Substitutions in a minibinder against an RlpA-like barrel protein

The target is an RlpA-like protein double-psi beta-barrel domain-containing protein from Bradymonadales.

Target sequence: MTLAKLVVMAAMYSHYQTAEPIEIPSLDLPPVQEIGLASWYGDGSMHGSVTANGEAFNPQKFTCAHRGLAFDTVVLIVNKATRRRVWCRINDRGPYGMRLADGTWAATTTLEPGAHWRGIIDMSIATANELGTIDRGLANVELRYWSKGSTPVNVAAIERKYH

Starting binder, 66 residues: MSEEEKIPKKYRKEFKELFRRLLNRESLNEHEYRILRRGVKRYPEYVEKFIKRMKKKGLDTEILFI

In silico complex, binder last:
Amino acid sequence: MTLAKLVVMAAMYSHYQTAEPIEIPSLDLPPVQEIGLASWYGDGSMHGSVTANGEAFNPQKFTCAHRGLAFDTVVLIVNKATRRRVWCRINDRGPYGMRLADGTWAATTTLEPGAHWRGIIDMSIATANELGTIDRGLANVELRYWSKGSTPVNVAAIERKYH
Amino acid sequence: MSEEEKIPKKYRKEFKELFRRLLNRESLNEHEYRILRRGVKRYPEYVEKFIKRMKKKGLDTEILFI
Repeated sequence: MTLAKLVVMAAMYSHYQTAEPIEIPSLDLPPVQEIGLASWYGDGSMHGSVTANGEAFNPQKFTCAHRGLAFDTVVLIVNKATRRRVWCRINDRGPYGMRLADGTWAATTTLEPGAHWRGIIDMSIATANELGTIDRGLANVELRYWSKGSTPVNVAAIERKYH
Repeated sequence: MSEEEKIPKKYRKEFKELFRRLLNRESLNEHEYRILRRGVKRYPEYVEKFIKRMKKKGLDTEILFI
């Protein structure tokens, strides 16, 4: 564990305790794994809701929904238009919704031949607010995360913080 | 278990009423559209039956996905 990696862990921890933006030192970021549309959820209709991993939905925590990532994975989201960044922990599933090859829309969980998912991640209110996307509803983003088996120690400490 | 049993009763009531209004060509506001878009994103197998009914009636379904 290098000193620089320890500094990144401390900076990320402080950020999530205060919910304020931080400058990440010039250190290795996780590689881009997905590019696509981010949406957000958790306005007033979610009272009493439970996320897919079984925890109570809290719109003020930095959490996200993803179709396939393991629960408790921490993802770095980069807004491509503004360069703003936010970490969130995966605790939910979705977003679903796809455009079919014939140009029409369907709400199913299985991708059909020639179809495309509309979005790649659905953000809590706190996550979307930090990314600056509340008013537009959608943003083009990069999702960055380390693959299983290549997770640095500092990311593991960050993931434990969000349990 | 049926798809209705997998969805909290509060959400079923909300989705049914809003879809009923939309299928009857009533106007919805932006907040009401956000509720329906949530259903598409979170409970797709439950709401797909309403999407199919909209398509059969010739209604534009794109608004629920954008």

All structures and changes in binding described here come from computation, not from measurement.

What happens when the binder takes tyrosine 11 to leucine, arginine 42 to leucine, proline 44 to leucine and phenylalanine 65 to tryptophan? On the target, Tyr11 hydrogen-bonds to Ser45, Arg42 pairs with Asp92, Pro44 rests on Tyr96 and Phe65 on Trp105. The mutant is predicted to bind worse, so the start remains the working design. It cannot be placed reliably, though losing a salt bridge and a hydrogen bond may contribute.

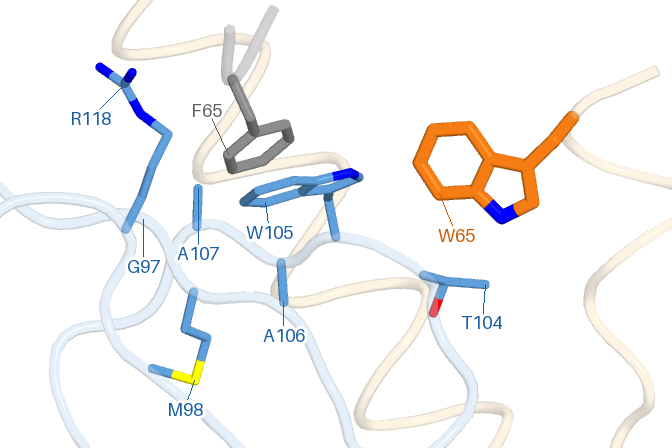
Phenylalanine 65 to tryptophan, overlaid on the earlier pose near target Trp105 and Arg118, with the old side chain gray, the new orange and target residues blue. These views use one predicted model apiece and draw its polar contacts as dashes; the text goes by what most predictions agree on, which may be fewer bonds.

How about arginine 42 to tyrosine with valine 47 to methionine? Arg42 forms a salt bridge with the target's Asp92, while Val47 grazes its Ala107. Predicted binding is worse, and both substitutions are dropped. The pose is uncertain, but tyrosine, like leucine, lacks the positive charge that suits an aspartate.

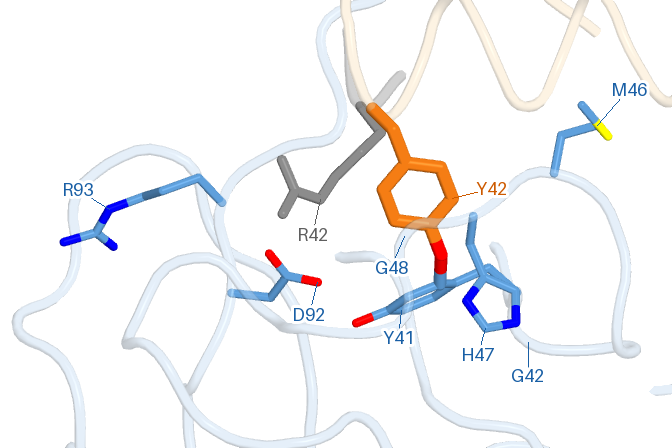
Arginine 42 to tyrosine, near target Tyr41, Asp92 and Arg93.

What comes of glutamate 45 to methionine and threonine 61 to arginine? Glu45 hydrogen-bonds to the target's Thr109, and Thr61 brushes its Trp105. This pair is predicted to bind worse and is set aside. With no dependable pose, the cause is unclear.

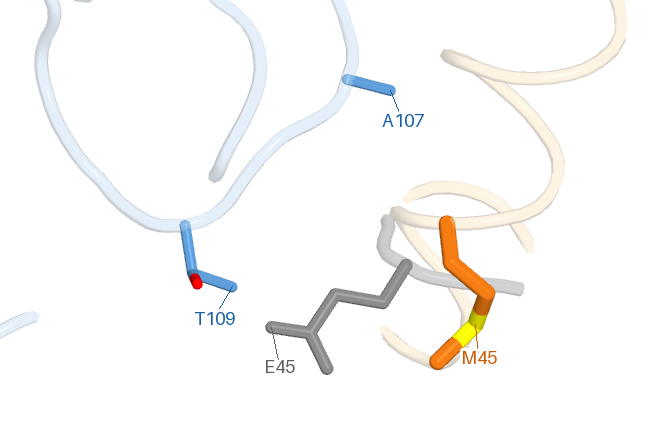
Glutamate 45 to methionine, overlaid on the earlier pose beside target Ala107 and Thr109.

What about lysine 6 to arginine, arginine 38 to glutamine, glutamate 45 to glutamine and glutamate 48 to alanine? Lys6, in the opening loop, has no lasting partner. On the target, Arg38 pairs with Asp122, Glu45 bonds to Thr109 and Glu48 to the Ala107 backbone. The mutant is predicted to bind far better and becomes the working design.

Binder Arg6 now lies against the target's Val50 and Ala52, hydrogen-bonds to the Val50 backbone and pairs with Asp92. Gln38 trades the salt bridge for hydrogen bonds to the target's Gly42 and Asp43 backbone, a good use of an amide, which both donates and accepts. Binder Met1, Pro8 and Glu14 also gain contacts, while Gln45, Ala48 and Tyr11 give up hydrogen bonds. A broader grip on the target's loop from Gly42 to Ala52 probably outweighs those losses, though no substitution can be credited alone.

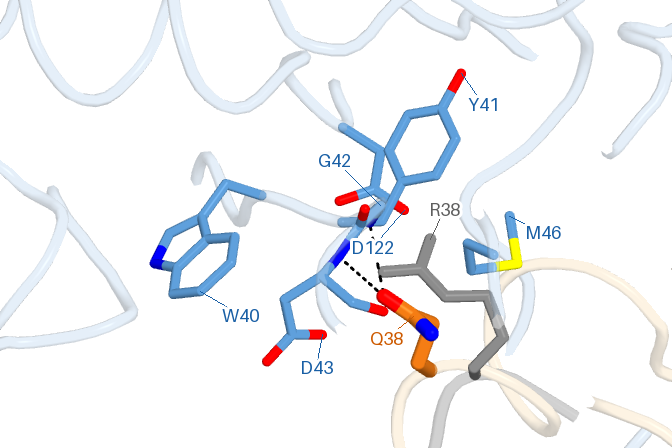
Arginine 38 to glutamine, near target Gly42, Asp43, Met46 and Asp122.

How does the binder respond to lysine 41 to proline and isoleucine 66 to valine? Lys41, in the second helix, bonds to the target's Ser39, Trp40 and Tyr96 and pairs with Asp122; the Ile66 backbone bonds to its Arg118. Binding is predicted to be far worse, and neither is kept. No clear pose emerges, but proline removes the charge and tends to disrupt helices.

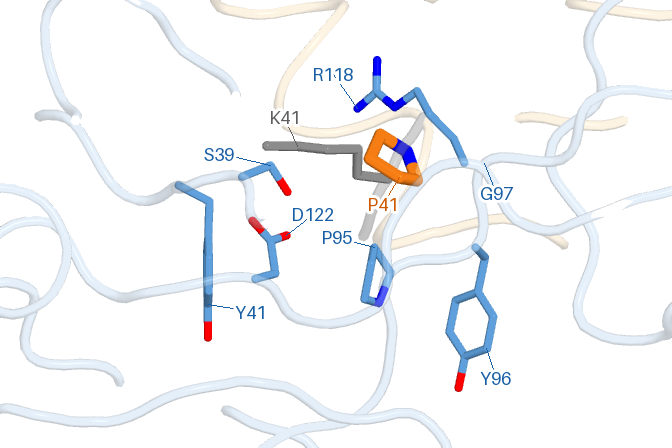
Lysine 41 to proline, near target Ser39, Tyr96 and Asp122.

What follows from proline 8 to isoleucine, arginine 42 to tyrosine, proline 44 to threonine and phenylalanine 65 to isoleucine? These binder residues meet the target's Ser49, Asp92, Tyr96 and Trp105, respectively. The mutant is predicted to bind far worse and is discarded. Its placement is unreliable; the charge missing at 42 is again one possible cause.

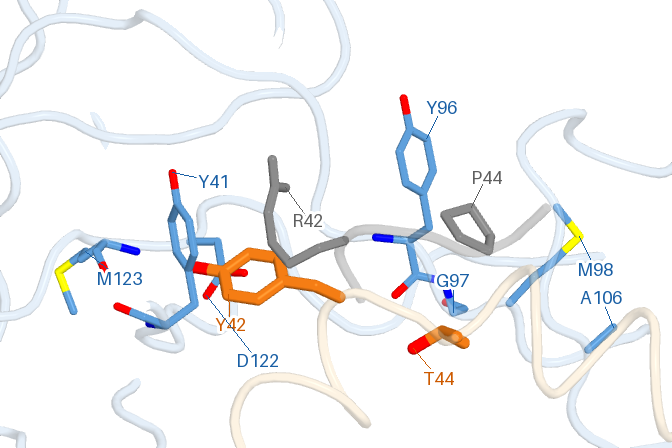
Arginine 42 to tyrosine and proline 44 to threonine, overlaid on the earlier pose near target Tyr41 and Tyr96.

What if neighbors swap, lysine 41 to arginine and arginine 42 to lysine? They form salt bridges with the target's Asp122 and Asp92, respectively. The swap is predicted to bind better and becomes the working design. Both bridges survive, Arg41 adds packing against the target's Ser39, and binder Glu14 gains a bond to the target's Ser45 backbone, while Arg6 loses one to Val50. Keeping both charges while adjusting their reach may improve the fit, although the contacts change little.

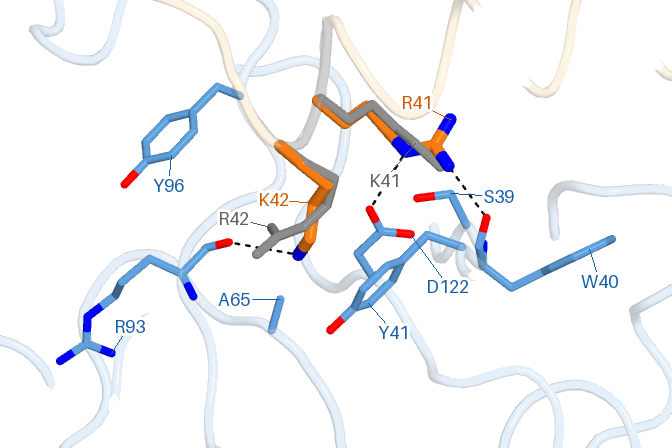
Lysine 41 to arginine and arginine 42 to lysine, near target Ser39, Tyr41 and Asp122.

What do valine 47 to aspartate and threonine 61 to glutamate do? The old residues only skim the target's Ala107 and Trp105. The mutant is predicted to bind far worse, leaving the working design unchanged. There is no trustworthy pose, and such light contacts do not explain the drop. An aspartate might unsettle the binder's third helix.

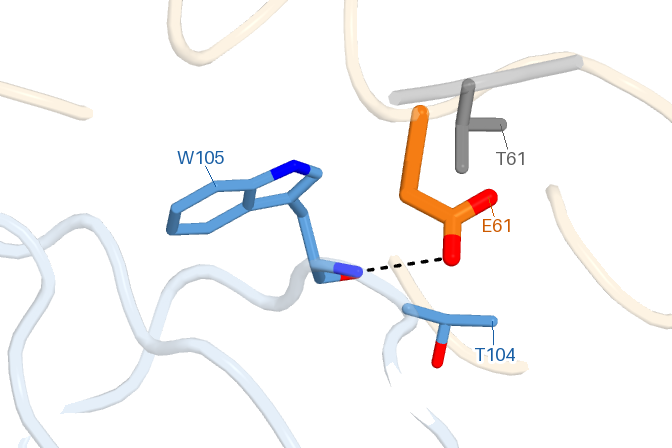
Threonine 61 to glutamate, beside target Thr104 and Trp105.

How does a mutant fare with arginine 6 to lysine, glutamate 14 to methionine, alanine 48 to glycine and glutamate 62 to arginine? On the target, Arg6 holds Val50 and Ala52, Glu14 bonds to Ser45, Ala48 brushes Ala107 and Glu62 leans on Trp105. It is predicted to bind far worse and is dropped. The binder shifts, Lys6 and Met14 find no steady partners, and Met1 and Pro8 lose contacts with the target's Val50 and Ser49. Release of that loop is a likely cause.

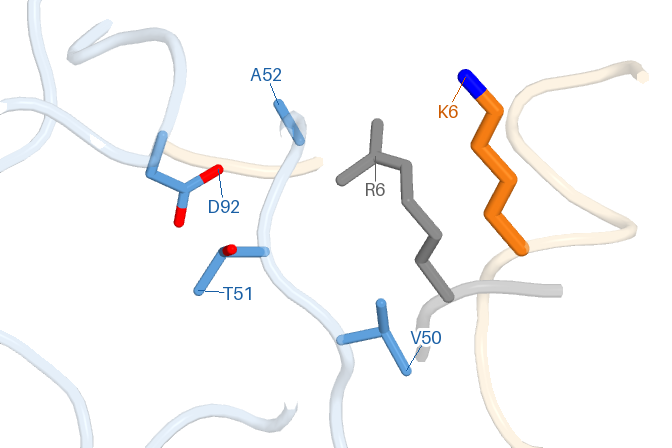
Arginine 6 to lysine, near target Val50, Ala52 and Asp92.

What is the effect of alanine 48 to glycine with phenylalanine 65 to tryptophan? Ala48 grazes the target's Ala107, and Phe65 nestles against its Gly97 and Trp105 to Ala107, with a backbone bond to Arg118. Predicted binding is worse, so the working design stands. Trp65 reaches the target's Met98 and Arg99 but leaves Ala106 and Ala107 and loses the backbone bond. Other binder residues replace Lys55 and Glu62 at the target's Trp105. The larger ring may fit less well, or glycine may loosen the helix.

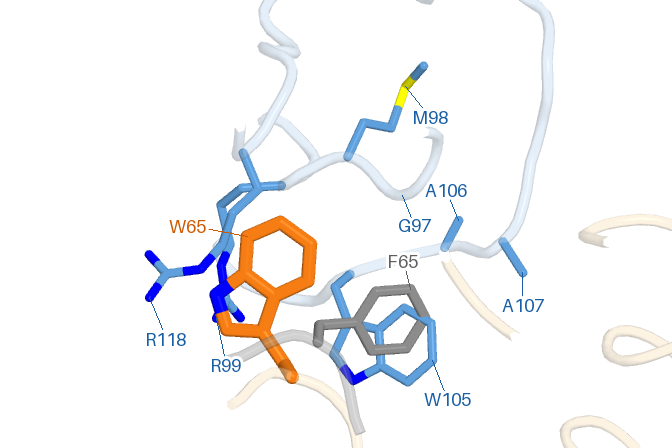
Phenylalanine 65 to tryptophan, near target Gly97, Arg99, Trp105 and Arg118.

What results from glutamate 14 to lysine, glutamine 38 to threonine, glutamine 45 to asparagine and phenylalanine 65 to valine? On the target, Glu14 bonds to Ser45, Gln38 bonds to Gly42 and Asp43, Gln45 skims Thr109 and Phe65 covers the patch around Trp105. The mutant is predicted to bind far worse and is not kept. Lys14 lacks a partner, Thr38 loses the hydrogen bonds, Val65 covers less surface, and binder Met1 and Arg6 let go of the target's Val50. The shorter side chains at 38 and 65 probably cannot reach as their predecessors do.

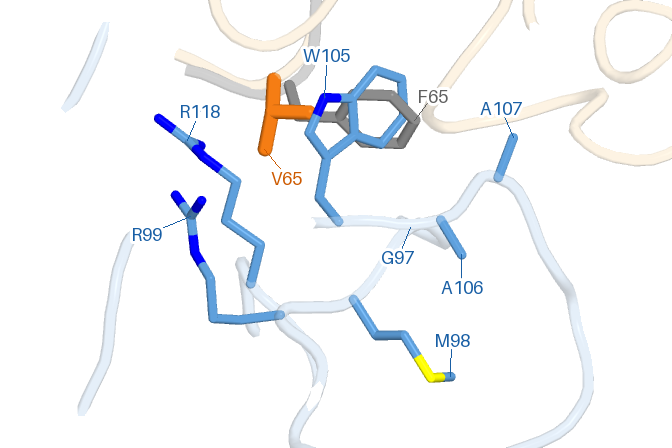
Phenylalanine 65 to valine, near target Trp105, Ala106 and Arg118.

What about histidine 31 to phenylalanine, arginine 34 to leucine, valine 40 to arginine and glutamine 45 to arginine? His31 hydrogen-bonds to the target's Asp43 and Arg34 pairs with it, while Val40 and Gln45 brush its Tyr96 and Thr109. The mutant is predicted to bind far worse and is abandoned. Its pose is unresolved, but hydrophobic replacements would plausibly leave that aspartate without polar partners.

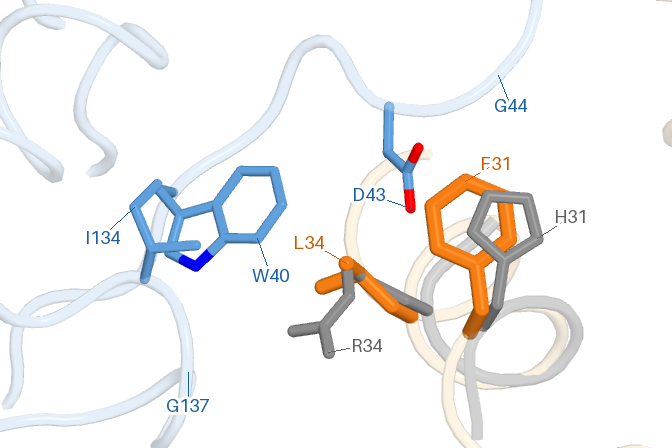
Histidine 31 to phenylalanine and arginine 34 to leucine, overlaid on the earlier pose near target Trp40 and Asp43.

How do arginine 34 to phenylalanine, valine 40 to glutamate, arginine 41 to serine and lysine 42 to arginine play out? Positions 34, 41 and 42 pair with the target's Asp43, Asp122 and Asp92, and Val40 skims its Tyr96. Far worse binding is predicted, and the working design stays. No pose is dependable. Arginine serves at 42 in earlier working designs, so suspicion falls on removing positive charge and adding negative charge opposite an acidic surface.

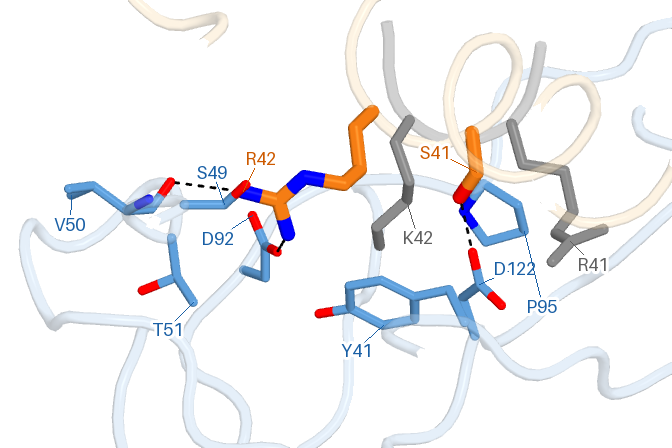
Arginine 41 to serine and lysine 42 to arginine, near target Tyr41, Asp92 and Asp122.

What happens with proline 8 to leucine, lysine 10 to histidine, isoleucine 35 to valine and proline 44 to threonine? On the target, Pro8 sits against Met46, Gly48 and Ser49, Lys10 grazes Ser45, Ile35 meets Gly44, and Pro44 fits against Tyr96 and Ala107 to Thr109. This mutant is predicted to bind far worse and is dropped. It cannot be positioned with confidence, but the rigid prolines may help shape the binding surface.

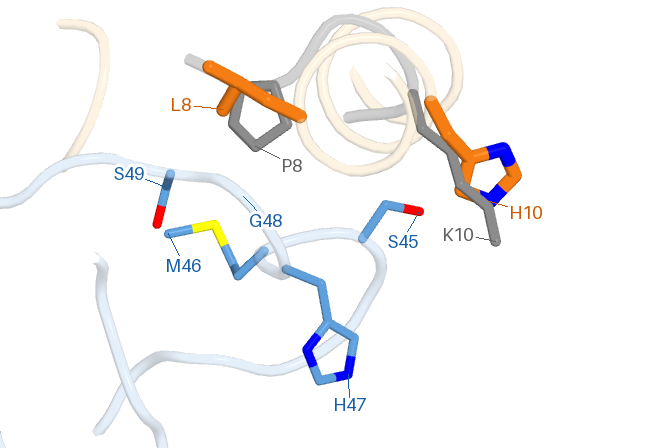
Proline 8 to leucine and lysine 10 to histidine, overlaid on the earlier pose near target Ser45, Met46 and Ser49.

What of glutamate 14 to glutamine and tyrosine 43 to alanine? Glu14 bonds to the side chain and backbone of the target's Ser45, and Tyr43 rests on its Met46. The pair is predicted to bind far worse, and neither carries forward. Both positions lose steady contact, the binder moves, and its Met1 and Arg6 leave the target's Val50. A carboxylate may hold the serine better than an amide does, or the lost ring may matter more.

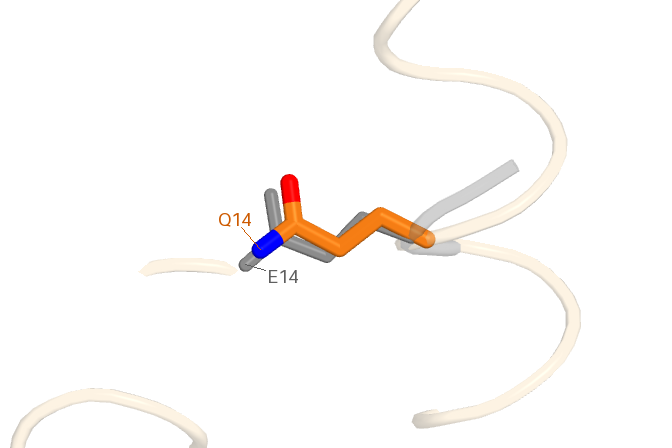
Glutamate 14 to glutamine, with the old binder overlaid on the new pose and no target residue near enough to draw.

What do arginine 6 to lysine and glutamine 38 to tryptophan bring? Arg6 lies along the target's Val50 and Ala52, and Gln38 bonds to its Gly42 and Asp43 backbone. Binding is predicted to be far worse, so both are discarded. Lys6 again has no stable partner, and Trp38 touches the target's Tyr41 and Met46 without the hydrogen bonds. Binder Tyr11 and Gln45 gain bonds in a shifted pose, apparently too little to compensate.

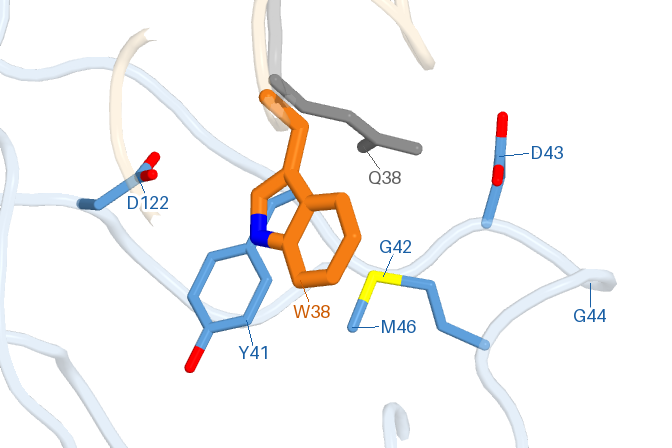
Glutamine 38 to tryptophan, near target Tyr41, Gly42, Asp43 and Met46.

How does the binder take tyrosine 11 to phenylalanine, arginine 41 to leucine, proline 44 to asparagine and glutamate 62 to phenylalanine? These residues meet the target's Met46, Asp122, Tyr96 and Trp105, respectively. The mutant is predicted to bind far worse and is set aside. No reliable pose is found, though leucine could not reproduce the salt bridge or side-chain hydrogen bonds of Arg41.

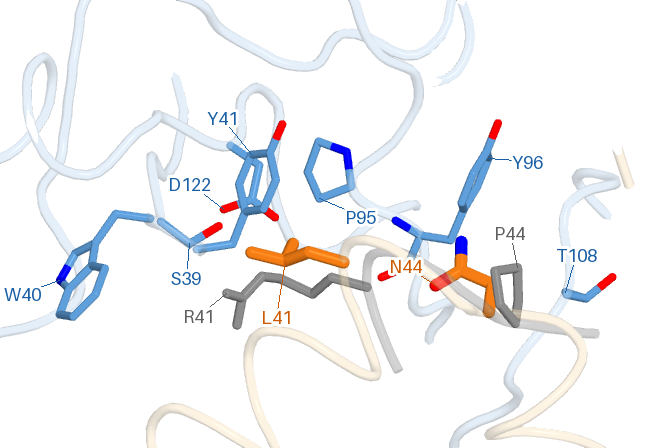
Arginine 41 to leucine and proline 44 to asparagine, overlaid on the earlier pose near target Ser39, Tyr96 and Asp122.

The best design overall carries lysine 6 to arginine, arginine 38 to glutamine, lysine 41 to arginine, arginine 42 to lysine, glutamate 45 to glutamine and glutamate 48 to alanine. It is predicted to bind far better than the start, with a confidently modelled interface.

Final binder: MSEEERIPKKYRKEFKELFRRLLNRESLNEHEYRILRQGVRKYPQYVAKFIKRMKKKGLDTEILFI

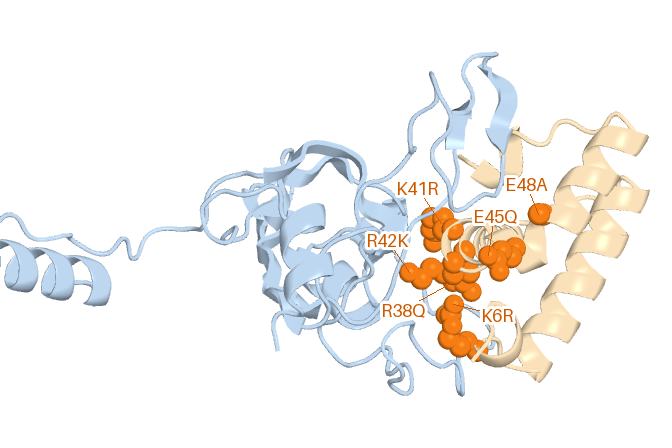
The final complex, with the target pale blue, the binder pale orange and side chains that differ from the start as orange spheres.

What does this target want from a binder? The predictions favor positive side chains facing its aspartates: binder Arg34, supported by His31, at Asp43, Arg41 at Asp122 and Lys42 at Asp92. They also favor a broad hold on the target's Gly42 to Ala52 loop, with binder Gln38 and Glu14 supplying hydrogen bonds, Arg6 lying along Val50, and Pro8, Tyr11 and Tyr43 covering Met46. Compact Pro44 suits the target's Tyr96, and the Phe65 ring suits the patch beside its Trp105.

The predictions disfavor uncharged residues at binder positions 34, 41 and 42, lysine at 6, replacing the prolines or Glu14, larger or smaller side chains at 38 and 65, and new acids at 40, 47 or 61. Every mutant combines substitutions, so each preference is an inference from groups of changes.